# Substitutions in a nanobody against an HNH nuclease domain protein

The target is an HNH nuclease domain-containing protein from the PVC group: MTADERRQVRARADERCEYCHMPQQDEAWSRFYVEHIVPRKHRGGDDLGNLCLCCQHCNLHKGANLSGLDPSTGQLTRLFHPREDIWEDHFSILGLEILGCTAIGRTTVEVLDMNSERRVSFRQTLREADEEQGF

The starting binder is a 115-residue nanobody: QVQLQESGGGLVQAGGSLRLSCAVSGISVDRFRTYWYRQAPGKQRELVAIITRGGVTTYADSAKGRFTISRDNTKNTVYLQMDNLKPEDTAVYYCNAFRLYRTYWGQGTQVTVSS

The two are predicted to dock like this:
Amino acid sequence: MTADERRQVRARADERCEYCHMPQQDEAWSRFYVEHIVPRKHRGGDDLGNLCLCCQHCNLHKGANLSGLDPSTGQLTRLFHPREDIWEDHFSILGLEILGCTAIGRTTVEVLDMNSERRVSFRQTLREADEEQGF
Amino acid sequence: QVQLQESGGGLVQAGGSLRLSCAVSGISVDRFRTYWYRQAPGKQRELVAIITRGGVTTYADSAKGRFTISRDNTKNTVYLQMDNLKPEDTAVYYCNAFRLYRTYWGQGTQVTVSS
């Protein structure tokens, strides 16, 4: 993967995780990854259509998974695809929590553990820092 | 405080064009991920277009090839250029912005496309 391809992925992602929308922090130890949507383990390619920007939390919880169980229906359901799906069709924001609005959204929130206490607390910290700067 | 104000709606004949504006106050528009949604009577609100802080655009299938989202940072305004309008484009159009898990909505502007 070239430096130019990495720049393209980061730019189209608006420097945010494409699963949970967490913004990339400027700290070196917390850099987000350019990752495969379909993992190489599942024969995923290296083309830009199979790449996304992903925070460590979402990356670890996703692992090699392409699906999970919808917590509302129990049905096996594919995960959100950052290149082929529109985030706003599947998720919404309530306070500091990310809600799944569809089977795909609910499954993705569940599998990626998007609303753990640590994640919600971190979102609160980001908002408080932003308010101190006059927002 | 952050405020969004839509304008530019109105009555237009099928095949015509309109340009919607979303004027942003309280913060520079390039610090938001900005969206256009629309809602027809009795229907759910649906996404039309997205522009990222860096200027990358995404469109719903119903808008591709006909609508263009753009941003003018000097006027602190996001636009939706709508060409080749069809009666099914009739809806209230809403500007929406996202920053740090906060969302902001405008009041909406009516677009009516007559056949």

The site combines helical target residues (Ala11, Arg12, Glu88 and the stretch from Arg123 to Glu131) with Ile93 on a strand and loop residues such as Asp14, Cys20 to Pro23, and Phe135. Numbering runs sequentially along each chain, without an antibody scheme.

All structures and effects here are computational predictions, with no binding measurements behind them. Each mutant is built on and compared with the reference, the best design up to that point.

## V56A

Binder Val56, in CDR2, only grazes target Ala11 and Arg12. The alanine mutant is predicted to bind far more weakly, and its complex cannot be placed reliably. Alanine offers less nonpolar surface, but so light a contact hardly explains the size of the effect.

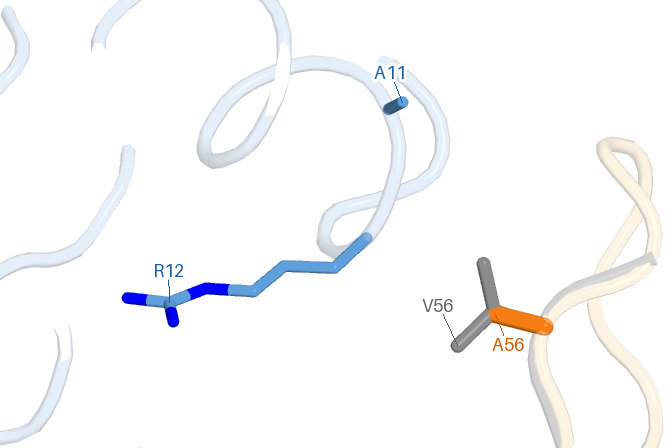
V56A is laid onto the reference pose by target Ala11 and Arg12, with the old side chain gray, the new one orange and target residues blue. In every panel, a dashed line is a polar contact in that particular model; the text goes by what most predictions agree on, which may be fewer bonds.

## L100I

In CDR3, Leu100 rests against target Asp130. With isoleucine, the nanobody is predicted to bind more tightly. The new side chain also reaches target Leu126 and Arg127, so branching nearer the backbone probably suits this helix face. Elsewhere, binder Arg33 gains contact with target His21, while binder Leu47 and Thr52 lose their contacts. This mutant becomes the reference.

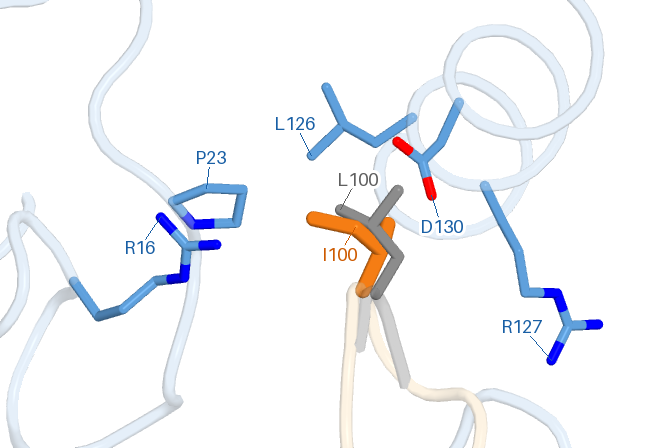
L100I is shown with target Leu126, Arg127 and Asp130.

## F98S and R99Y

Binder Phe98 lies against target His21 and Ile93. Its CDR3 neighbor Arg99 forms a salt bridge with target Asp130 and touches Phe135, though it sits near the like-charged Arg16. Predicted binding is much weaker, with no dependable arrangement of the chains. Losing the ring's packing, the salt bridge or both could be responsible.

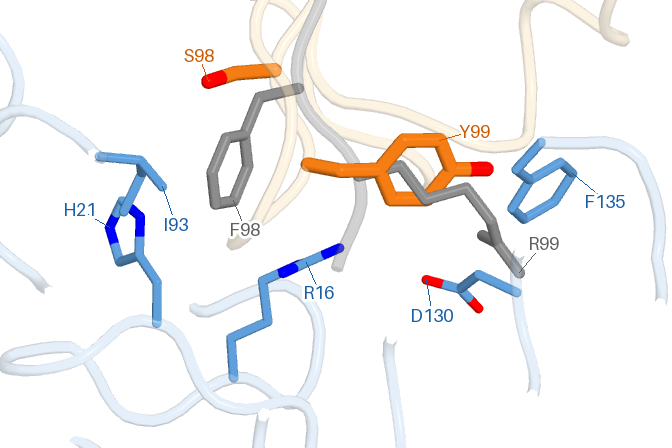
F98S and R99Y appear with target His21, Ile93, Asp130 and Phe135.

## Y101W

Tyr101, in CDR3, hydrogen-bonds to the backbone of target Cys20 and Met22 and nestles among His21, Ile93, Ile98 and Arg123. Tryptophan here is predicted to bind far more weakly, and no trustworthy complex emerges. It is bulkier and lacks the hydroxyl, so it probably cannot reproduce tyrosine's fit and hydrogen bonds.

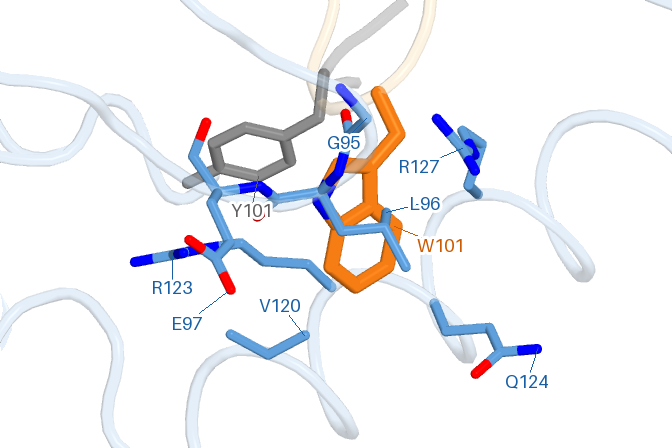
Y101W is laid onto the reference pose near target Leu96, Arg123 and Arg127.

## R53H and F98M

Arg53, in CDR2, holds target Asp14 through a salt bridge, packing and a backbone hydrogen bond, while Phe98 covers target His21 and Ile93. The pair is predicted to weaken binding greatly, leaving the docking uncertain. Flexible methionine may replace a flat ring poorly, but histidine's share cannot be separated.

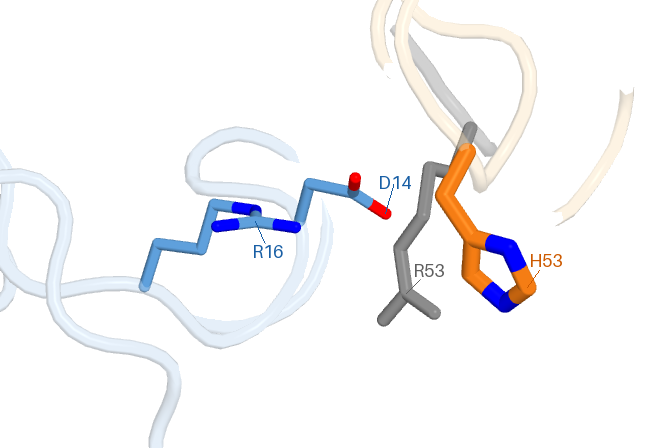
R53H is shown beside target Asp14 and Arg16.

## R31K and I100V

Arg31, in CDR1, just brushes target Gln133, and Ile100 contacts target Leu126, Arg127 and Asp130. This mutant is predicted to bind more tightly. Lys31 now leans on target Phe135, while Val100 retains Leu126 and Asp130. Lysine's aliphatic stem may suit the aromatic ring, and valine keeps isoleucine's branching, though neither can be credited alone. Both are carried forward.

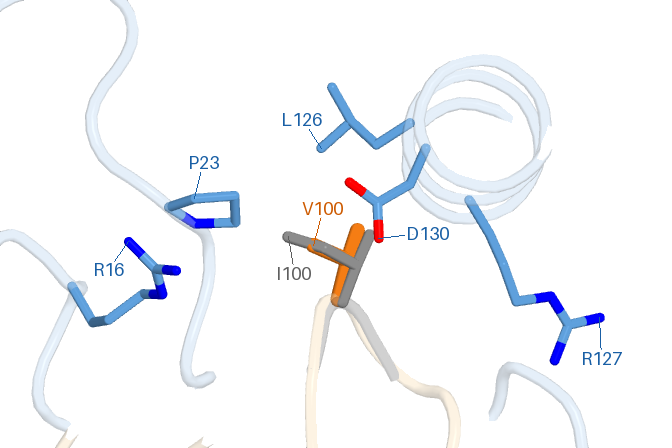
I100V is shown with target Leu126, Arg127 and Asp130.

## G54L

Gly54, in CDR2, has only marginal contact with target Asp14. Leucine leaves predicted binding about the same. It reaches target Ala11, while binder Arg102 stops resting on target Arg127, so the gain and loss may cancel. The reference keeps glycine.

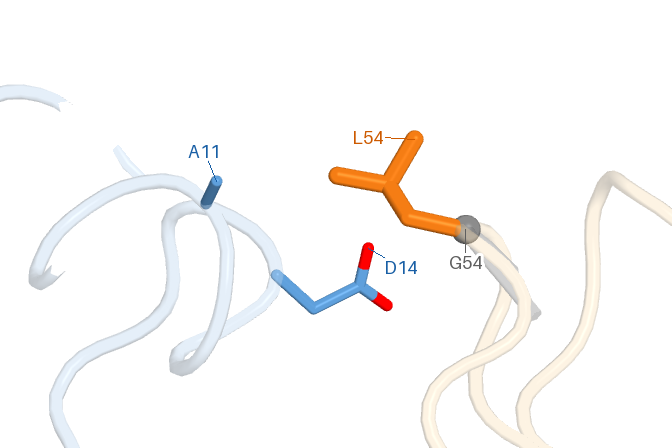
G54L appears next to target Ala11 and Asp14.

## R99L and Y101L

Binder Arg99 pairs with target Asp130, and Tyr101 bonds to the target backbone at Cys20 and Met22. With leucine at both positions, the design is predicted to bind much more weakly and has no reliable placement. Leucine supplies neither charge nor side-chain hydrogen bonds, which probably matters at one or both sites.

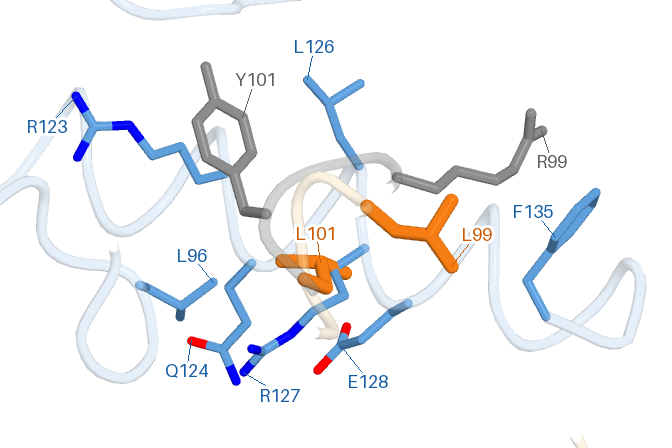
R99L and Y101L are laid onto the reference pose near target Arg123, Arg127 and Phe135.

## F32S and Y35F

In CDR1, Phe32 touches target Phe135, and Tyr35 both hydrogen-bonds to and lies against target Glu88. Far weaker binding is predicted. Ser32 makes no lasting contact, and binder Phe35 still meets Glu88 but cannot hydrogen-bond to it. Either loss might account for the drop.

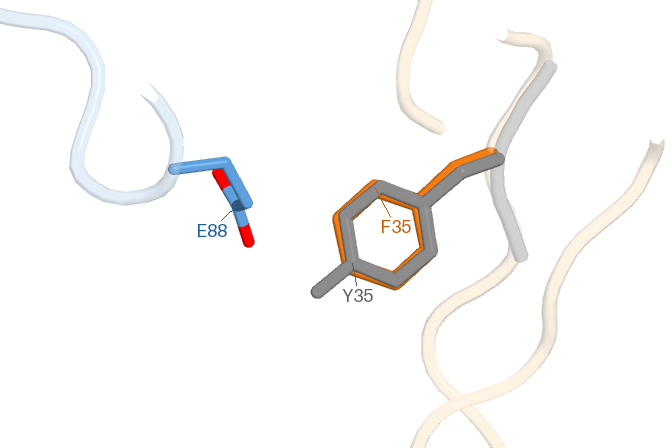
Y35F is shown with target Glu88.

## I27E and R102H

Ile27, in CDR1, contacts target Gly134 and Phe135. Arg102, in CDR3, lies along target Arg127 and forms a salt bridge with Glu131. The mutant is predicted to bind far more weakly, and its position on the target is unresolved. Adding an acid and removing a positive charge may both be unfavorable near the target's acidic tail.

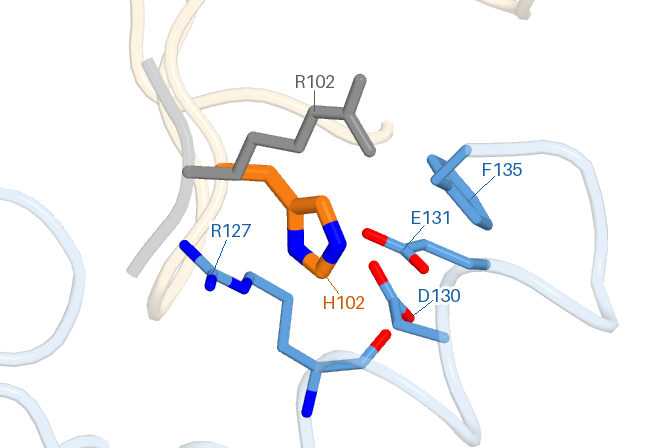
R102H is laid onto the reference pose by target Arg127, Asp130 and Glu131.

## V56F

In the current reference, Val56 makes no consistent contact with the target. Phenylalanine is predicted to tighten binding. Its ring settles against target Ala11 and Arg12, although binder Arg102 loses its contact with Arg127. Together with the alanine result, this suggests that a larger nonpolar side chain helps span the gap to this helix. Phe56 joins the reference.

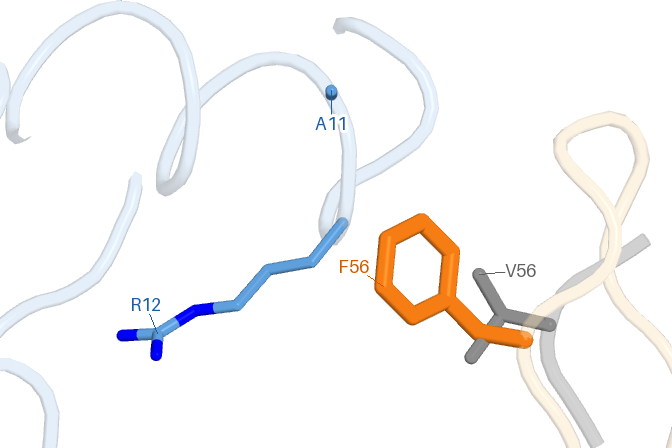
V56F appears with target Ala11 and Arg12.

## R102F

Binder Arg102 now forms a salt bridge with target Glu131 and a hydrogen bond to the backbone of Phe135. On substitution with phenylalanine, predicted binding weakens sharply, and no credible complex is found. The ring can make neither interaction, so this position probably needs a charged hydrogen-bond donor, consistent with the mutant carrying histidine here.

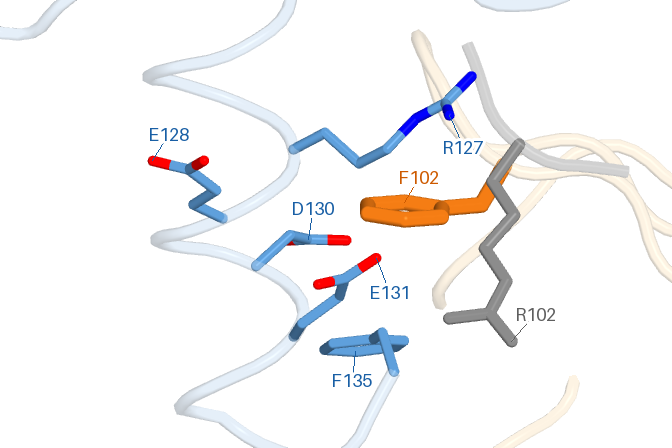
R102F is laid onto the reference pose among target Asp130, Glu131 and Phe135.

## F32Y and V100I

Binder Phe32 sits against target Phe135, and Val100 against target Leu126 and Asp130. This combination is predicted to bind more weakly. Ile100 adds target Pro23 and Arg127, but Tyr32 hardly reaches Phe135. Binder Ile27 also loses Gly134 and Phe135, and Tyr101 loses packing with Met22. A loosened CDR1 may outweigh the additions, though the substitutions are not tested separately here.

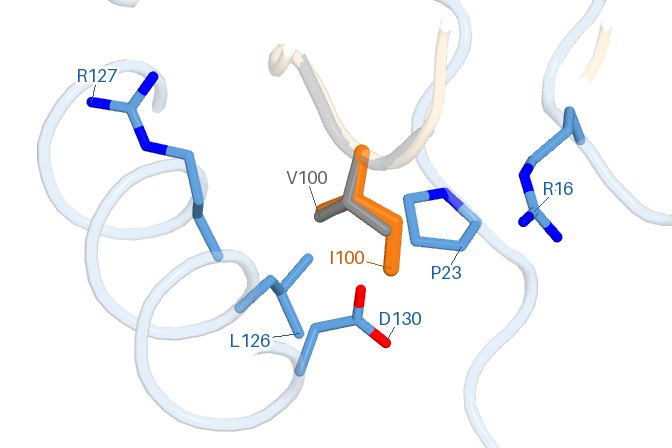
V100I is shown with target Pro23, Leu126, Arg127 and Asp130.

## T34M and R53L

Thr34, in CDR1, has no persistent target contact. Arg53 touches and hydrogen-bonds to target Asp14, close to the positive Arg16. The double mutant is predicted to bind more tightly and becomes the reference.

Leu53 keeps the packing and its own backbone hydrogen bond to Asp14, while Met34 stays out of contact. Binder Arg102 gains a salt bridge with target Asp130 and Val100 reaches Pro23, although Ile27 and Phe32 part from Phe135. Relief of repulsion from Arg16 is a plausible reason, but methionine could also act indirectly.

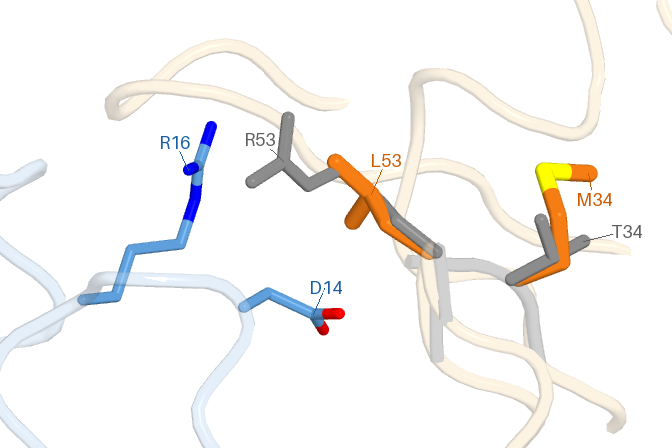
T34M and R53L are shown with target Asp14 and Arg16.

## Y35F and I50A

Binder Tyr35 hydrogen-bonds to target Glu88, while Ile50, in CDR2, skims target Ile86 and Glu88. Weaker binding is predicted, so the reference stands. Phe35 lacks the hydrogen bond, Ala50 falls out of contact, and binder Arg33 trades its salt bridge with Glu88 for one with Asp14. Both mutants carrying Y35F fare worse, which suggests a role for the hydroxyl without isolating it.

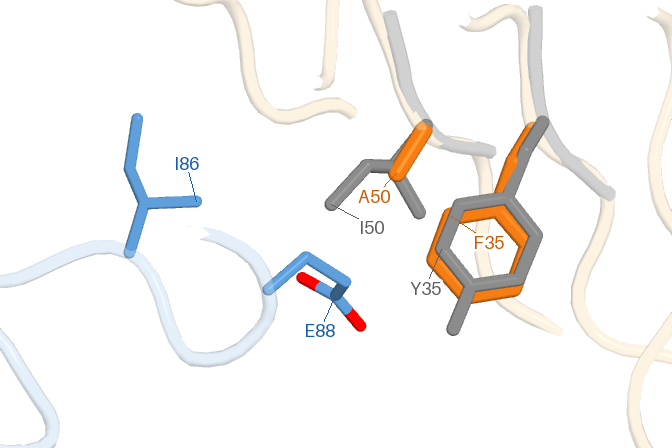
Y35F and I50A appear with target Ile86 and Glu88.

## G54Y

Binder Gly54 now hydrogen-bonds to target Asp14 through its backbone. With tyrosine, predicted binding is essentially unchanged. The bond survives and the ring touches target Ala11. As with leucine, this extra contact seems to add little, and glycine stays.

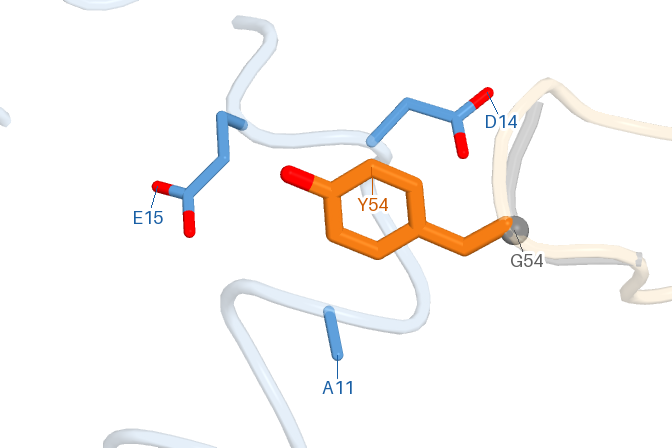
G54Y is shown near target Ala11, Asp14 and Glu15.

## The final design

The best design carries R31K, T34M, R53L, V56F and L100V: QVQLQESGGGLVQAGGSLRLSCAVSGISVDKFRMYWYRQAPGKQRELVAIITLGGFTTYADSAKGRFTISRDNTKNTVYLQMDNLKPEDTAVYYCNAFRVYRTYWGQGTQVTVSS

It is predicted to bind far more tightly than the starting nanobody, with a confidently modelled interface.

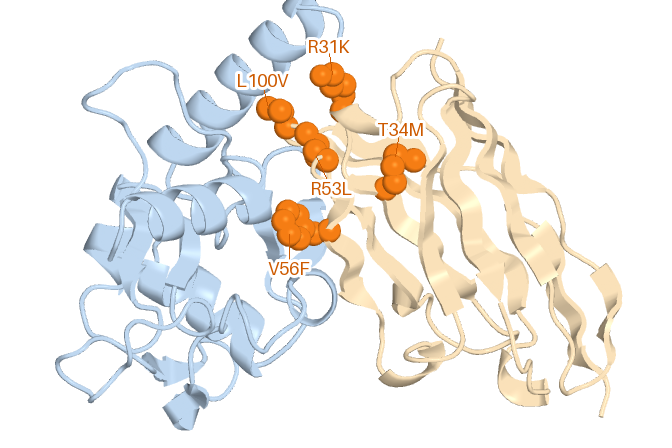
The whole complex shows the target in pale blue, the binder in pale orange and the substituted side chains as orange spheres.

## What this target wants from a binder

The predictions favor an interface centered on CDR3. Binder Tyr101 supplies a ring and hydroxyl for the target's Cys20 to Met22 loop, and aromatic Phe98 covers target His21 and Ile93. A compact, branched residue at position 100, valine or isoleucine, suits the helix around target Leu126. Binder Arg99 and Arg102 supply positive charge for target Asp130 and Glu131.

Around this core, the predictions favor a large nonpolar residue at binder position 56 against target Arg12, and Tyr35 and Arg33 facing target Glu88. Lys31, Met34 and Leu53 belong to the best design, though each is supported only as part of a pair. Position 54 tolerates bulk without evident benefit.

The changes to avoid most clearly are shrinking position 56, swapping Tyr101 for tryptophan and replacing Arg102 with phenylalanine. Paired substitutions also argue for leaving Ile27, Phe32, Tyr35, Phe98 and Arg99 alone.